# Designing an antibody Fv against a Pseudoalteromonas ABM domain-containing protein

The target is an ABM domain-containing protein from Pseudoalteromonas: MSTNYVEIATFKLANGVTEADFLEQNEHFMAYIKAQPGLLYRSVSKHADSGVYTDLVYWNTLDDAKRVQAAFEHEPVCQQFAALIDKDSLSLALTEVVAQTPCSE

The starting Fv, with heavy (H:) and light (L:) chains each numbered sequentially: VH: EVQLVESGGGLVQPDGSLRLSCAVSGYNLLELSRMNWIRQTPGKGLEWVASVLDIGTTNYNPSVKGRITISRDGSKNTFYLQMNSLRAEDTAVYYCAKFTIIYYFLFSAVWGQGTLVTVSS VL: DIQLTQSPSSLSASVGDRVTITCRASKSLRGYGYNFLNWYQQKPGRAPKLLIYAASSLQSGVPSRFSGSGSGTDFTLTISSLQPEDFATYYCQQYRSSSWTFGQGTKVEIK

Modelled complex:
Amino acid sequence: MSTNYVEIATFKLANGVTEADFLEQNEHFMAYIKAQPGLLYRSVSKHADSGVYTDLVYWNTLDDAKRVQAAFEHEPVCQQFAALIDKDSLSLALTEVVAQTPCSE
Amino acid sequence: EVQLVESGGGLVQPDGSLRLSCAVSGYNLLELSRMNWIRQTPGKGLEWVASVLDIGTTNYNPSVKGRITISRDGSKNTFYLQMNSLRAEDTAVYYCAKFTIIYYFLFSAVWGQGTLVTVSS
Amino acid sequence: DIQLTQSPSSLSASVGDRVTITCRASKSLRGYGYNFLNWYQQKPGRAPKLLIYAASSLQSGVPSRFSGSGSGTDFTLTISSLQPEDFATYYCQQYRSSSWTFGQGTKVEIK
């Protein structure tokens, strides 16, 4: 039985990057990540007062999550997405899913 | 917290073989990390030798020309550098280093204390 | 692959001096909004210590007298007011390619 994992990234946008710029690049990244084996679900939310974004990605296995994390070192679409993030604000955690509701179809 | 301890260095004759070990404590399987061997000589300074990403991808310095293999223990607590056909220019202090990268940004770099390899007849 | 050349190879300076070390890459180290260039300090008998990452970002716990600048192929490490504990050898390092390389080092000696 494989354990599911959730990747939780929090960040602010880099100086001079608008939300519109971010959302445009996010569409390219979304097309990439939807094609990756093991993706279960992704959402990006924002705390309006602080401007902090939360990117939640559910993965089928730990290896699936790590393979996509490793892709950032060489895939242009991954790097183009990450370049819009203030790297000094970035926090990333990968945690084991121990309970979740089923997704509706 | 994360600590790296190298071992297996020593005196070896030319054309001999040696296996270095890197014992890692505090290894976090939930991080993506790249384990590296980096060597240092008085004349050449720091030289990267090999790396292994914890998803299995390996990379080697072309200068070691297939004489060197990086590998890991199935327990994921120990990393190895197998060195064959050793030459005088392989004499160096060998460091094990753990680099954690989030996306393509460096997050942390932790080094061991080093182990000396001397190749002489 | 990507060669890094540091200048000077050594220097002597007095406490309080401004020290500048350069690193030149044979190929651009710039990616998307990021320069893949680190600076390390190494004291005798010790492993290297990361000072600067991404060309200009100061590692936590590193004194503010250290700064990094540059982009693409030309990079500089600056110590604004040299202290006695800054006697060390300094290295630049690139990770733009999968084959990592270090500069040859710059030894900083206190007069």

Every structure and outcome described here is a computational prediction, not a measurement.

## 1. H:Leu32Ile and L:Ser57Leu

The first variant pairs H:Leu32Ile in CDR-H1 with L:Ser57Leu in CDR-L2, and it ranks lower than the starting design. H:Leu32 rests against Gln69 and Ala70 on a target helix (target residues carry no prefix), whereas isoleucine keeps only Gln69. L:Ser57 hydrogen-bonds to Lys87, which leucine can only lean against. Either loss could explain the drop. The starting design remains the incumbent, the best design so far.

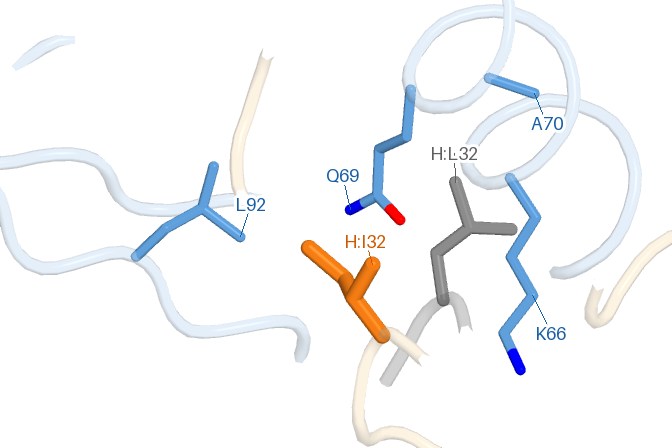
H:Leu32Ile near Lys66, Gln69, Ala70 and Leu92, with the old side chain gray, the new one orange and the target's residues blue. Dashes in these pictures mark polar contacts in a single prediction; a bond that most other predictions lack is treated as absent in the text.

## 2. H:Asp54Phe

With H:Asp54Phe in CDR-H2, the design ranks far lower. The aspartate lies against Lys66 and forms a salt bridge with it. Phenylalanine replaces that charge with a bulky ring, and the variant cannot be placed on the target with confidence. Its contacts are therefore unknown, but the lost charge pair is a plausible cause.

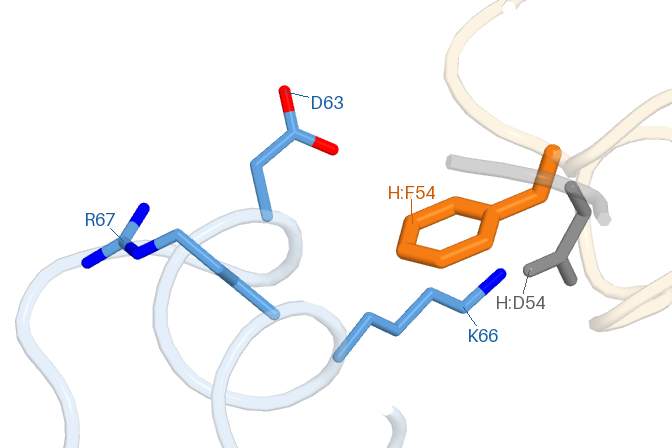
H:Asp54Phe near Asp63, Lys66 and Arg67, with the variant laid onto the earlier design's pose.

## 3. L:Tyr53Glu

The framework mutation L:Tyr53Glu ranks higher. The tyrosine only grazes Asp88, while glutamate forms a salt bridge with neighboring Lys87. Elsewhere, L:Ser57 gives up its hydrogen bond to Lys87, and H:Tyr104 gains one to the Ala83 backbone. A charge seems to make better use of this position than a ring that hardly reaches the target. This variant becomes the incumbent.

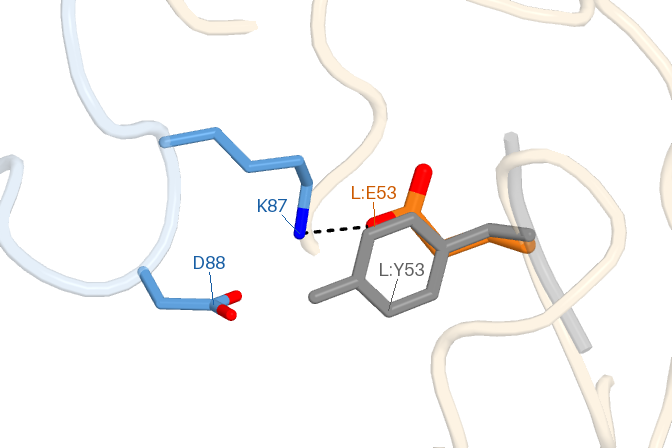
L:Tyr53Glu beside Lys87 and Asp88.

## 4. H:Leu32Arg

H:Leu32Arg leaves the ranking about where it was. Arginine preserves the leucine's contacts with Gln69 and Ala70 and extends to Glu73, forming a salt bridge, while H:Ile55 loses touch with Arg67. The new charge pair may add little because H:Arg34 already pairs with Glu73 in the starting design. The incumbent keeps its leucine.

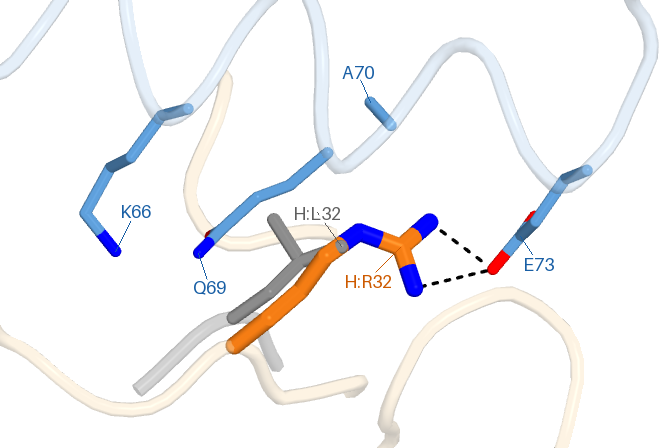
H:Leu32Arg among Lys66, Gln69, Ala70 and Glu73.

## 5. L:Tyr34Arg and L:Glu53Gln

Combining L:Tyr34Arg in CDR-L1 with L:Glu53Gln gives a variant that ranks far lower. In the incumbent, both positions engage Lys87, the tyrosine by packing and the glutamate by a salt bridge. Neither replacement holds a stable contact with the target. CDR-H3 also rearranges: H:Tyr103 trades Ala82 for Ala9, and H:Tyr104 touches Phe72 but loses its bond to Ala83. Removing a negative charge and adding a positive one near a lysine is probably unfavorable, though the two effects cannot be separated.

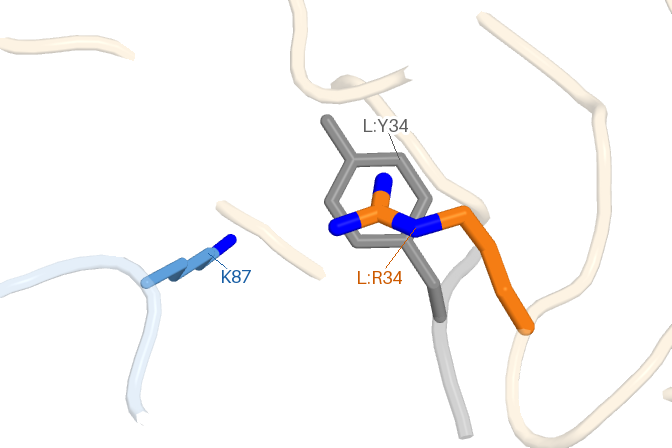
L:Tyr34Arg near Lys87.

## 6. H:Tyr104Asp and L:Glu53Leu

H:Tyr104Asp in CDR-H3, together with L:Glu53Leu, also ranks far below the incumbent. H:Tyr104 normally lies against Gln79 and Ala82 and hydrogen-bonds to the Ala83 backbone, while L:Glu53 pairs with Lys87. No reliable binding mode is predicted for the variant. Aspartate lacks the ring's broad surface and leucine cannot form a salt bridge, so either mutation may be responsible.

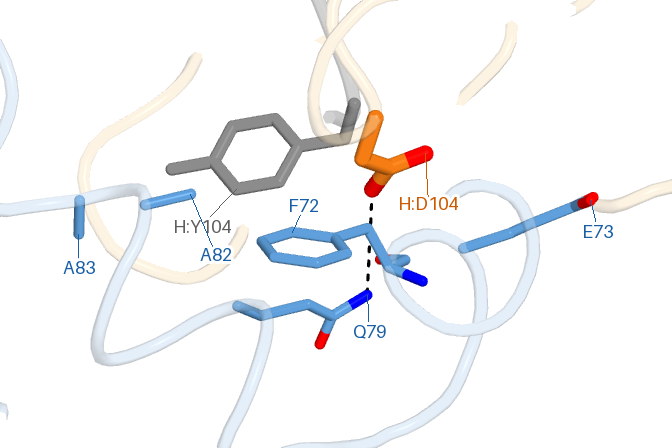
H:Tyr104Asp with Phe72, Glu73, Gln79, Ala82 and Ala83.

## 7. H:Glu31His and H:Asp54Gln

This variant carries H:Glu31His in CDR-H1 and H:Asp54Gln, and it ranks much lower. H:Glu31 only brushes Lys66, and histidine settles against Leu94 instead. Glutamine at H:54 still touches Lys66 but cannot keep the salt bridge. The surroundings loosen too: H:Leu29 loses its backbone hydrogen bond to Lys66, H:Leu30 leaves Tyr5, and H:Ile55 leaves Ala70. Both mutations remove an acid near Lys66, which, with variant 2, suggests that this lysine favors negative partners.

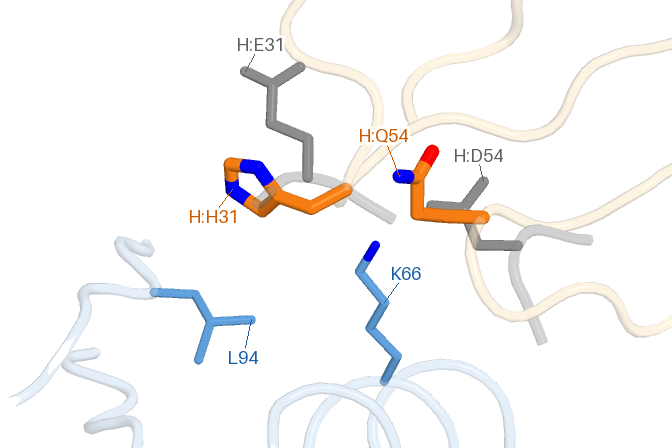
H:Glu31His and H:Asp54Gln with Lys66 and Leu94.

## 8. L:Tyr32Phe

L:Tyr32Phe, which removes just a hydroxyl from CDR-L1, ranks lower. Tyrosine contacts both Gln79 and Gln80, but phenylalanine retains only Gln79. H:Tyr104 picks up Phe72 and L:Tyr34 gains hydrogen bonds to the backbone of Ile85 and Lys87, yet these do not make up the difference. The hydroxyl probably suits the polar glutamines. Indeed, it hydrogen-bonds to Gln80 in the starting design.

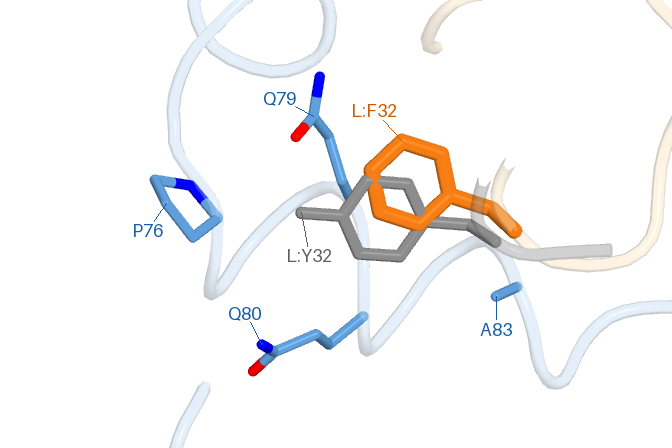
L:Tyr32Phe near Pro76, Gln79, Gln80 and Ala83.

## 9. H:Leu32Ile and L:Tyr34Phe

When H:Leu32Ile is paired with L:Tyr34Phe, the variant ranks far lower. Isoleucine keeps Gln69 but exchanges Ala70 for Lys66. Phenylalanine at L:34 loses the tyrosine's packing on Lys87 and finds no lasting replacement, although H:Tyr104 gains a hydrogen bond to the Gln79 backbone. The tyrosine hydroxyl may help seat the ring against Lys87, but the isoleucine could share the blame.

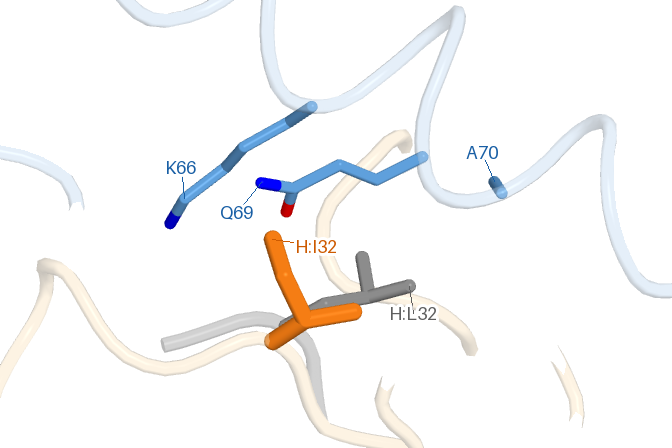
H:Leu32Ile beside Lys66, Gln69 and Ala70.

## 10. H:Tyr104Arg

On its own, H:Tyr104Arg ranks lower. Arginine abandons the tyrosine's contacts with Gln79, Ala82 and the Ala83 backbone, and lies against Phe72 and Glu73 instead. L:Tyr34 gains contact with Ala83 and a hydrogen bond to the Ile85 backbone, which is not enough to compensate. The tyrosine's flat ring and polar tip seem to fit this helix better than a flexible, charged chain.

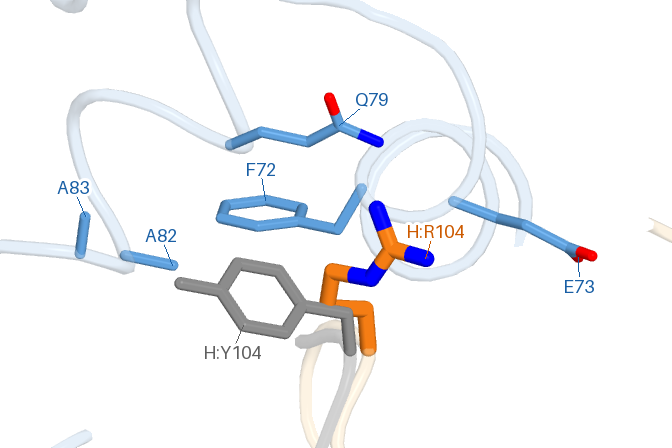
H:Tyr104Arg among Phe72, Glu73, Gln79, Ala82 and Ala83.

## 11. H:Leu29Glu and L:Ser56Thr

H:Leu29Glu in CDR-H1 and L:Ser56Thr in CDR-L2 together rank higher. Position H:29 keeps its backbone hydrogen bond to Lys66, and the glutamate side chain adds a salt bridge to the same lysine. Neither serine nor threonine at L:56 contacts the target consistently, and H:Tyr104 loses its bond to Ala83. The added acid is the more visible explanation, but neither mutation is tested alone. Both pass into the new incumbent.

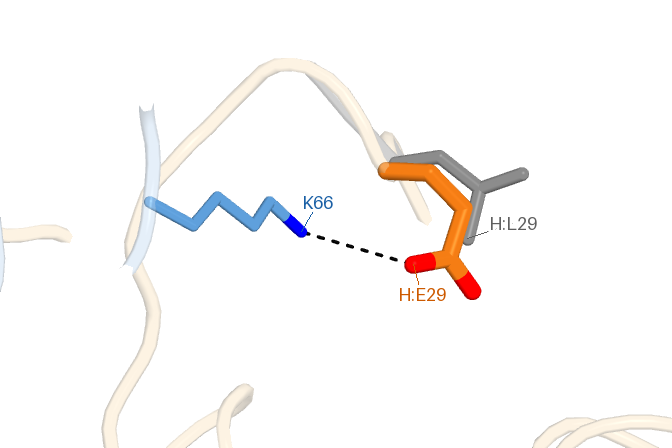
H:Leu29Glu next to Lys66.

## 12. H:Tyr103Pro

A proline in CDR-H3, H:Tyr103Pro, ranks far lower. The tyrosine fills a hydrophobic patch made of Phe72, Ala82, Ile85, Leu90 and Leu92. Proline touches Gln69, Phe72 and Leu92 and leaves the rest of the patch. The H:Glu29 salt bridge to Lys66 disappears, as does a hydrogen bond from L:Ser57 to Asp88. Proline is probably too small for the site, and its constrained backbone may also distort the loop.

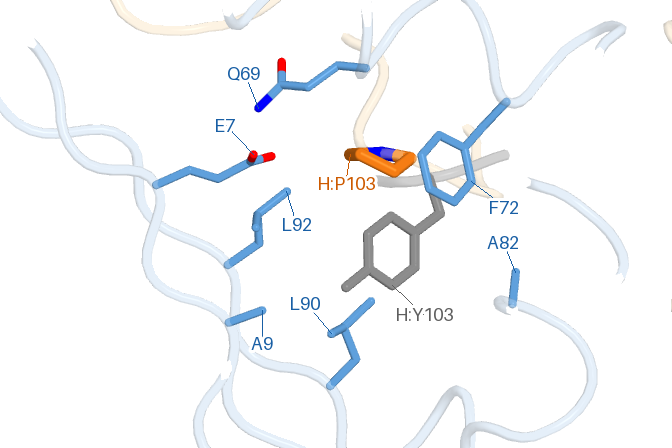
H:Tyr103Pro with Glu7, Ala9, Gln69, Phe72, Ala82, Leu90 and Leu92.

## 13. L:Glu53Arg

Reversing a charge with L:Glu53Arg yields a variant that ranks higher. Glutamate pairs with Lys87, whereas arginine pairs with adjacent Asp88, so the target offers a partner for either sign. H:Leu32 and H:Asp54 gain packing on Lys66, and H:Tyr104 recovers its bond to Ala83. In exchange, H:Glu29 loses its salt bridge, H:Ile55 leaves Ala70, and L:Tyr32 leaves Pro76. Arginine's longer reach may let the Fv sit more comfortably, though these mixed changes do not settle the reason. This variant is the new incumbent.

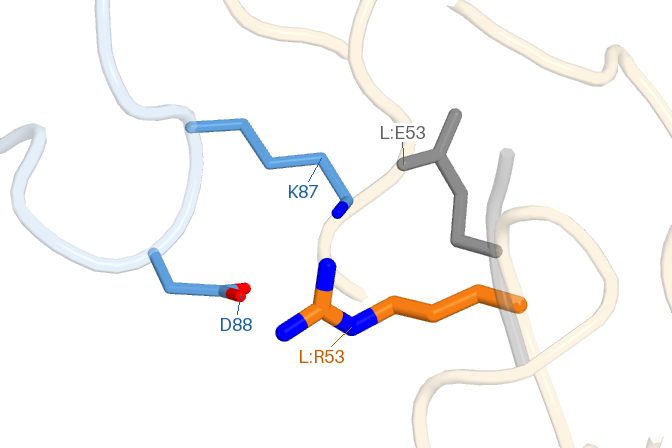
L:Glu53Arg beside Lys87 and Asp88.

## 14. H:Tyr103Asn

The H:Tyr103Asn variant ranks far lower. Of the tyrosine's hydrophobic partners, asparagine reaches only Leu90. H:Tyr104 gains Phe72 while losing its bond to Ala83, H:Phe107 leaves Leu90, and the salt bridge from L:Arg53 to Asp88 breaks. A short, polar amide appears to be a poor match for this patch, and the disturbance extends to the light chain.

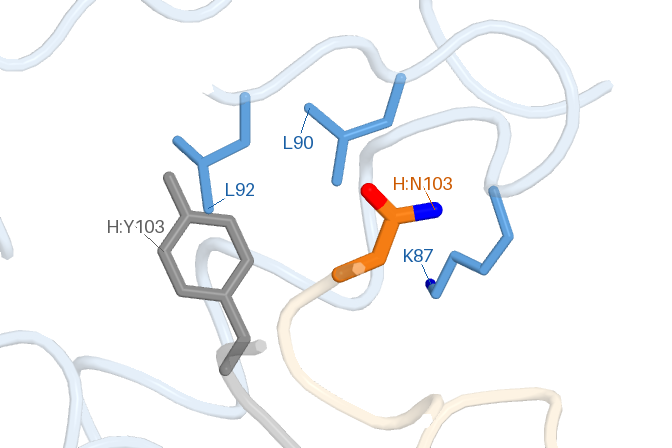
H:Tyr103Asn near Lys87, Leu90 and Leu92, with the old binder laid onto the new pose.

## 15. H:Tyr103Ser

H:Tyr103Ser likewise ranks far below the incumbent. Serine keeps only Phe72 from the tyrosine's patch. Again H:Tyr104 gains Phe72 and loses Ala83, and H:Phe107 leaves Leu90. L:Tyr32 loses a hydrogen bond to Gln79, while L:Ser57 gains one to Asp88. Proline, asparagine and serine differ chemically, but all are much smaller than tyrosine, so lost hydrophobic coverage is the likeliest common cause.

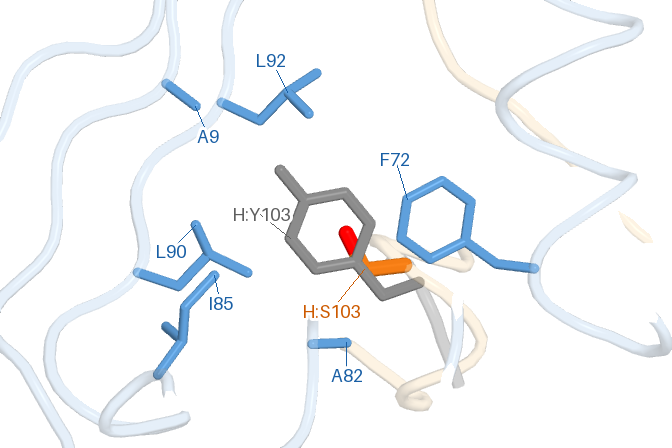
H:Tyr103Ser with Ala9, Phe72, Ala82, Ile85, Leu90 and Leu92.

## 16. H:Leu32Ile and H:Tyr104His

With H:Leu32Ile and H:Tyr104His, the design ranks lower. Isoleucine retains Gln69 and gains Leu94 but gives up Lys66 and Ala70. Histidine, like arginine before it, leaves Gln79, Ala82 and Ala83 for Phe72 and Glu73. H:Tyr103 loses Ala82 and gains packing and a backbone hydrogen bond with Gln69, while H:Ile55 regains Ala70. Either mutation could drive this shift, and neither is kept.

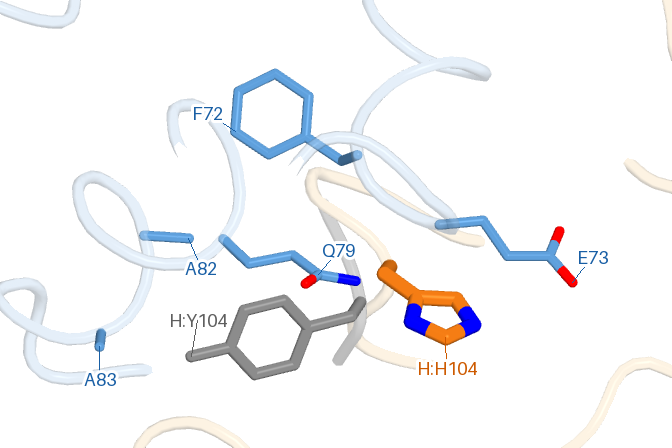
H:Tyr104His among Phe72, Glu73, Gln79, Ala82 and Ala83.

## The final design and what the target favors

The best design is variant 13, which carries H:Leu29Glu, L:Tyr53Arg and L:Ser56Thr relative to the start. It ranks far higher than the starting design, and its interface is predicted with confidence.

Its sequences are: VH: EVQLVESGGGLVQPDGSLRLSCAVSGYNELELSRMNWIRQTPGKGLEWVASVLDIGTTNYNPSVKGRITISRDGSKNTFYLQMNSLRAEDTAVYYCAKFTIIYYFLFSAVWGQGTLVTVSS VL: DIQLTQSPSSLSASVGDRVTITCRASKSLRGYGYNFLNWYQQKPGRAPKLLIRAATSLQSGVPSRFSGSGSGTDFTLTISSLQPEDFATYYCQQYRSSSWTFGQGTKVEIK

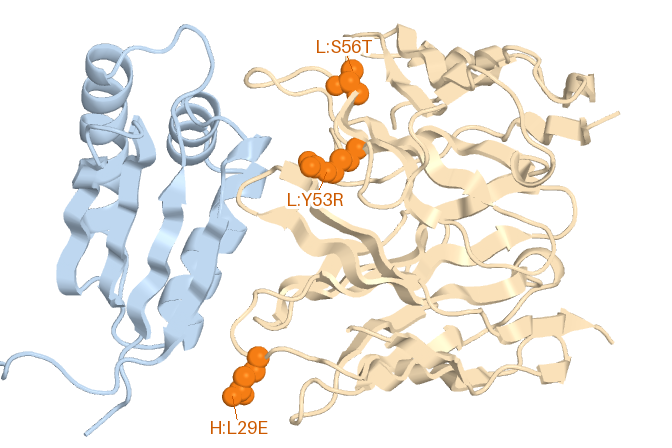
The whole final complex, with the target pale blue, the binder pale orange and the side chains that differ from the start shown as orange spheres.

The predictions favor large aromatic and hydrophobic side chains in CDR-H3. H:Tyr103 covers the patch of Phe72, Ala82, Ile85, Leu90 and Leu92, and every smaller replacement tried ranks far lower. H:Ile102, H:Phe105 and H:Phe107 join it on Leu90, although they are never varied. Tyrosine is also preferred at H:104, against Gln79, Ala82 and Ala83, and at L:32, against Gln79 and Gln80. The same probably holds for L:34 on Lys87, though it changes only in paired mutations.

Around this core, the predictions favor matched charges. Lys66 suits acidic neighbors, above all H:Asp54. H:Glu29 and H:Glu31 hold it through backbone hydrogen bonds in the final model, while nearby H:Lys76 presents a like charge whose effect is untested. H:Arg34 pairs with Glu73. At L:53, glutamate can engage Lys87, but arginine paired with Asp88 is preferred.

The changes to avoid, by these predictions, are shrinking H:103, removing acids near Lys66, and replacing the interface tyrosines, even with phenylalanine. Isoleucine at H:32 is also suspect: it is never tested alone, but it always loses Ala70 and appears only in lower-ranking variants. Finally, as arginine at H:32 shows, an extra salt bridge does not by itself guarantee better predicted binding.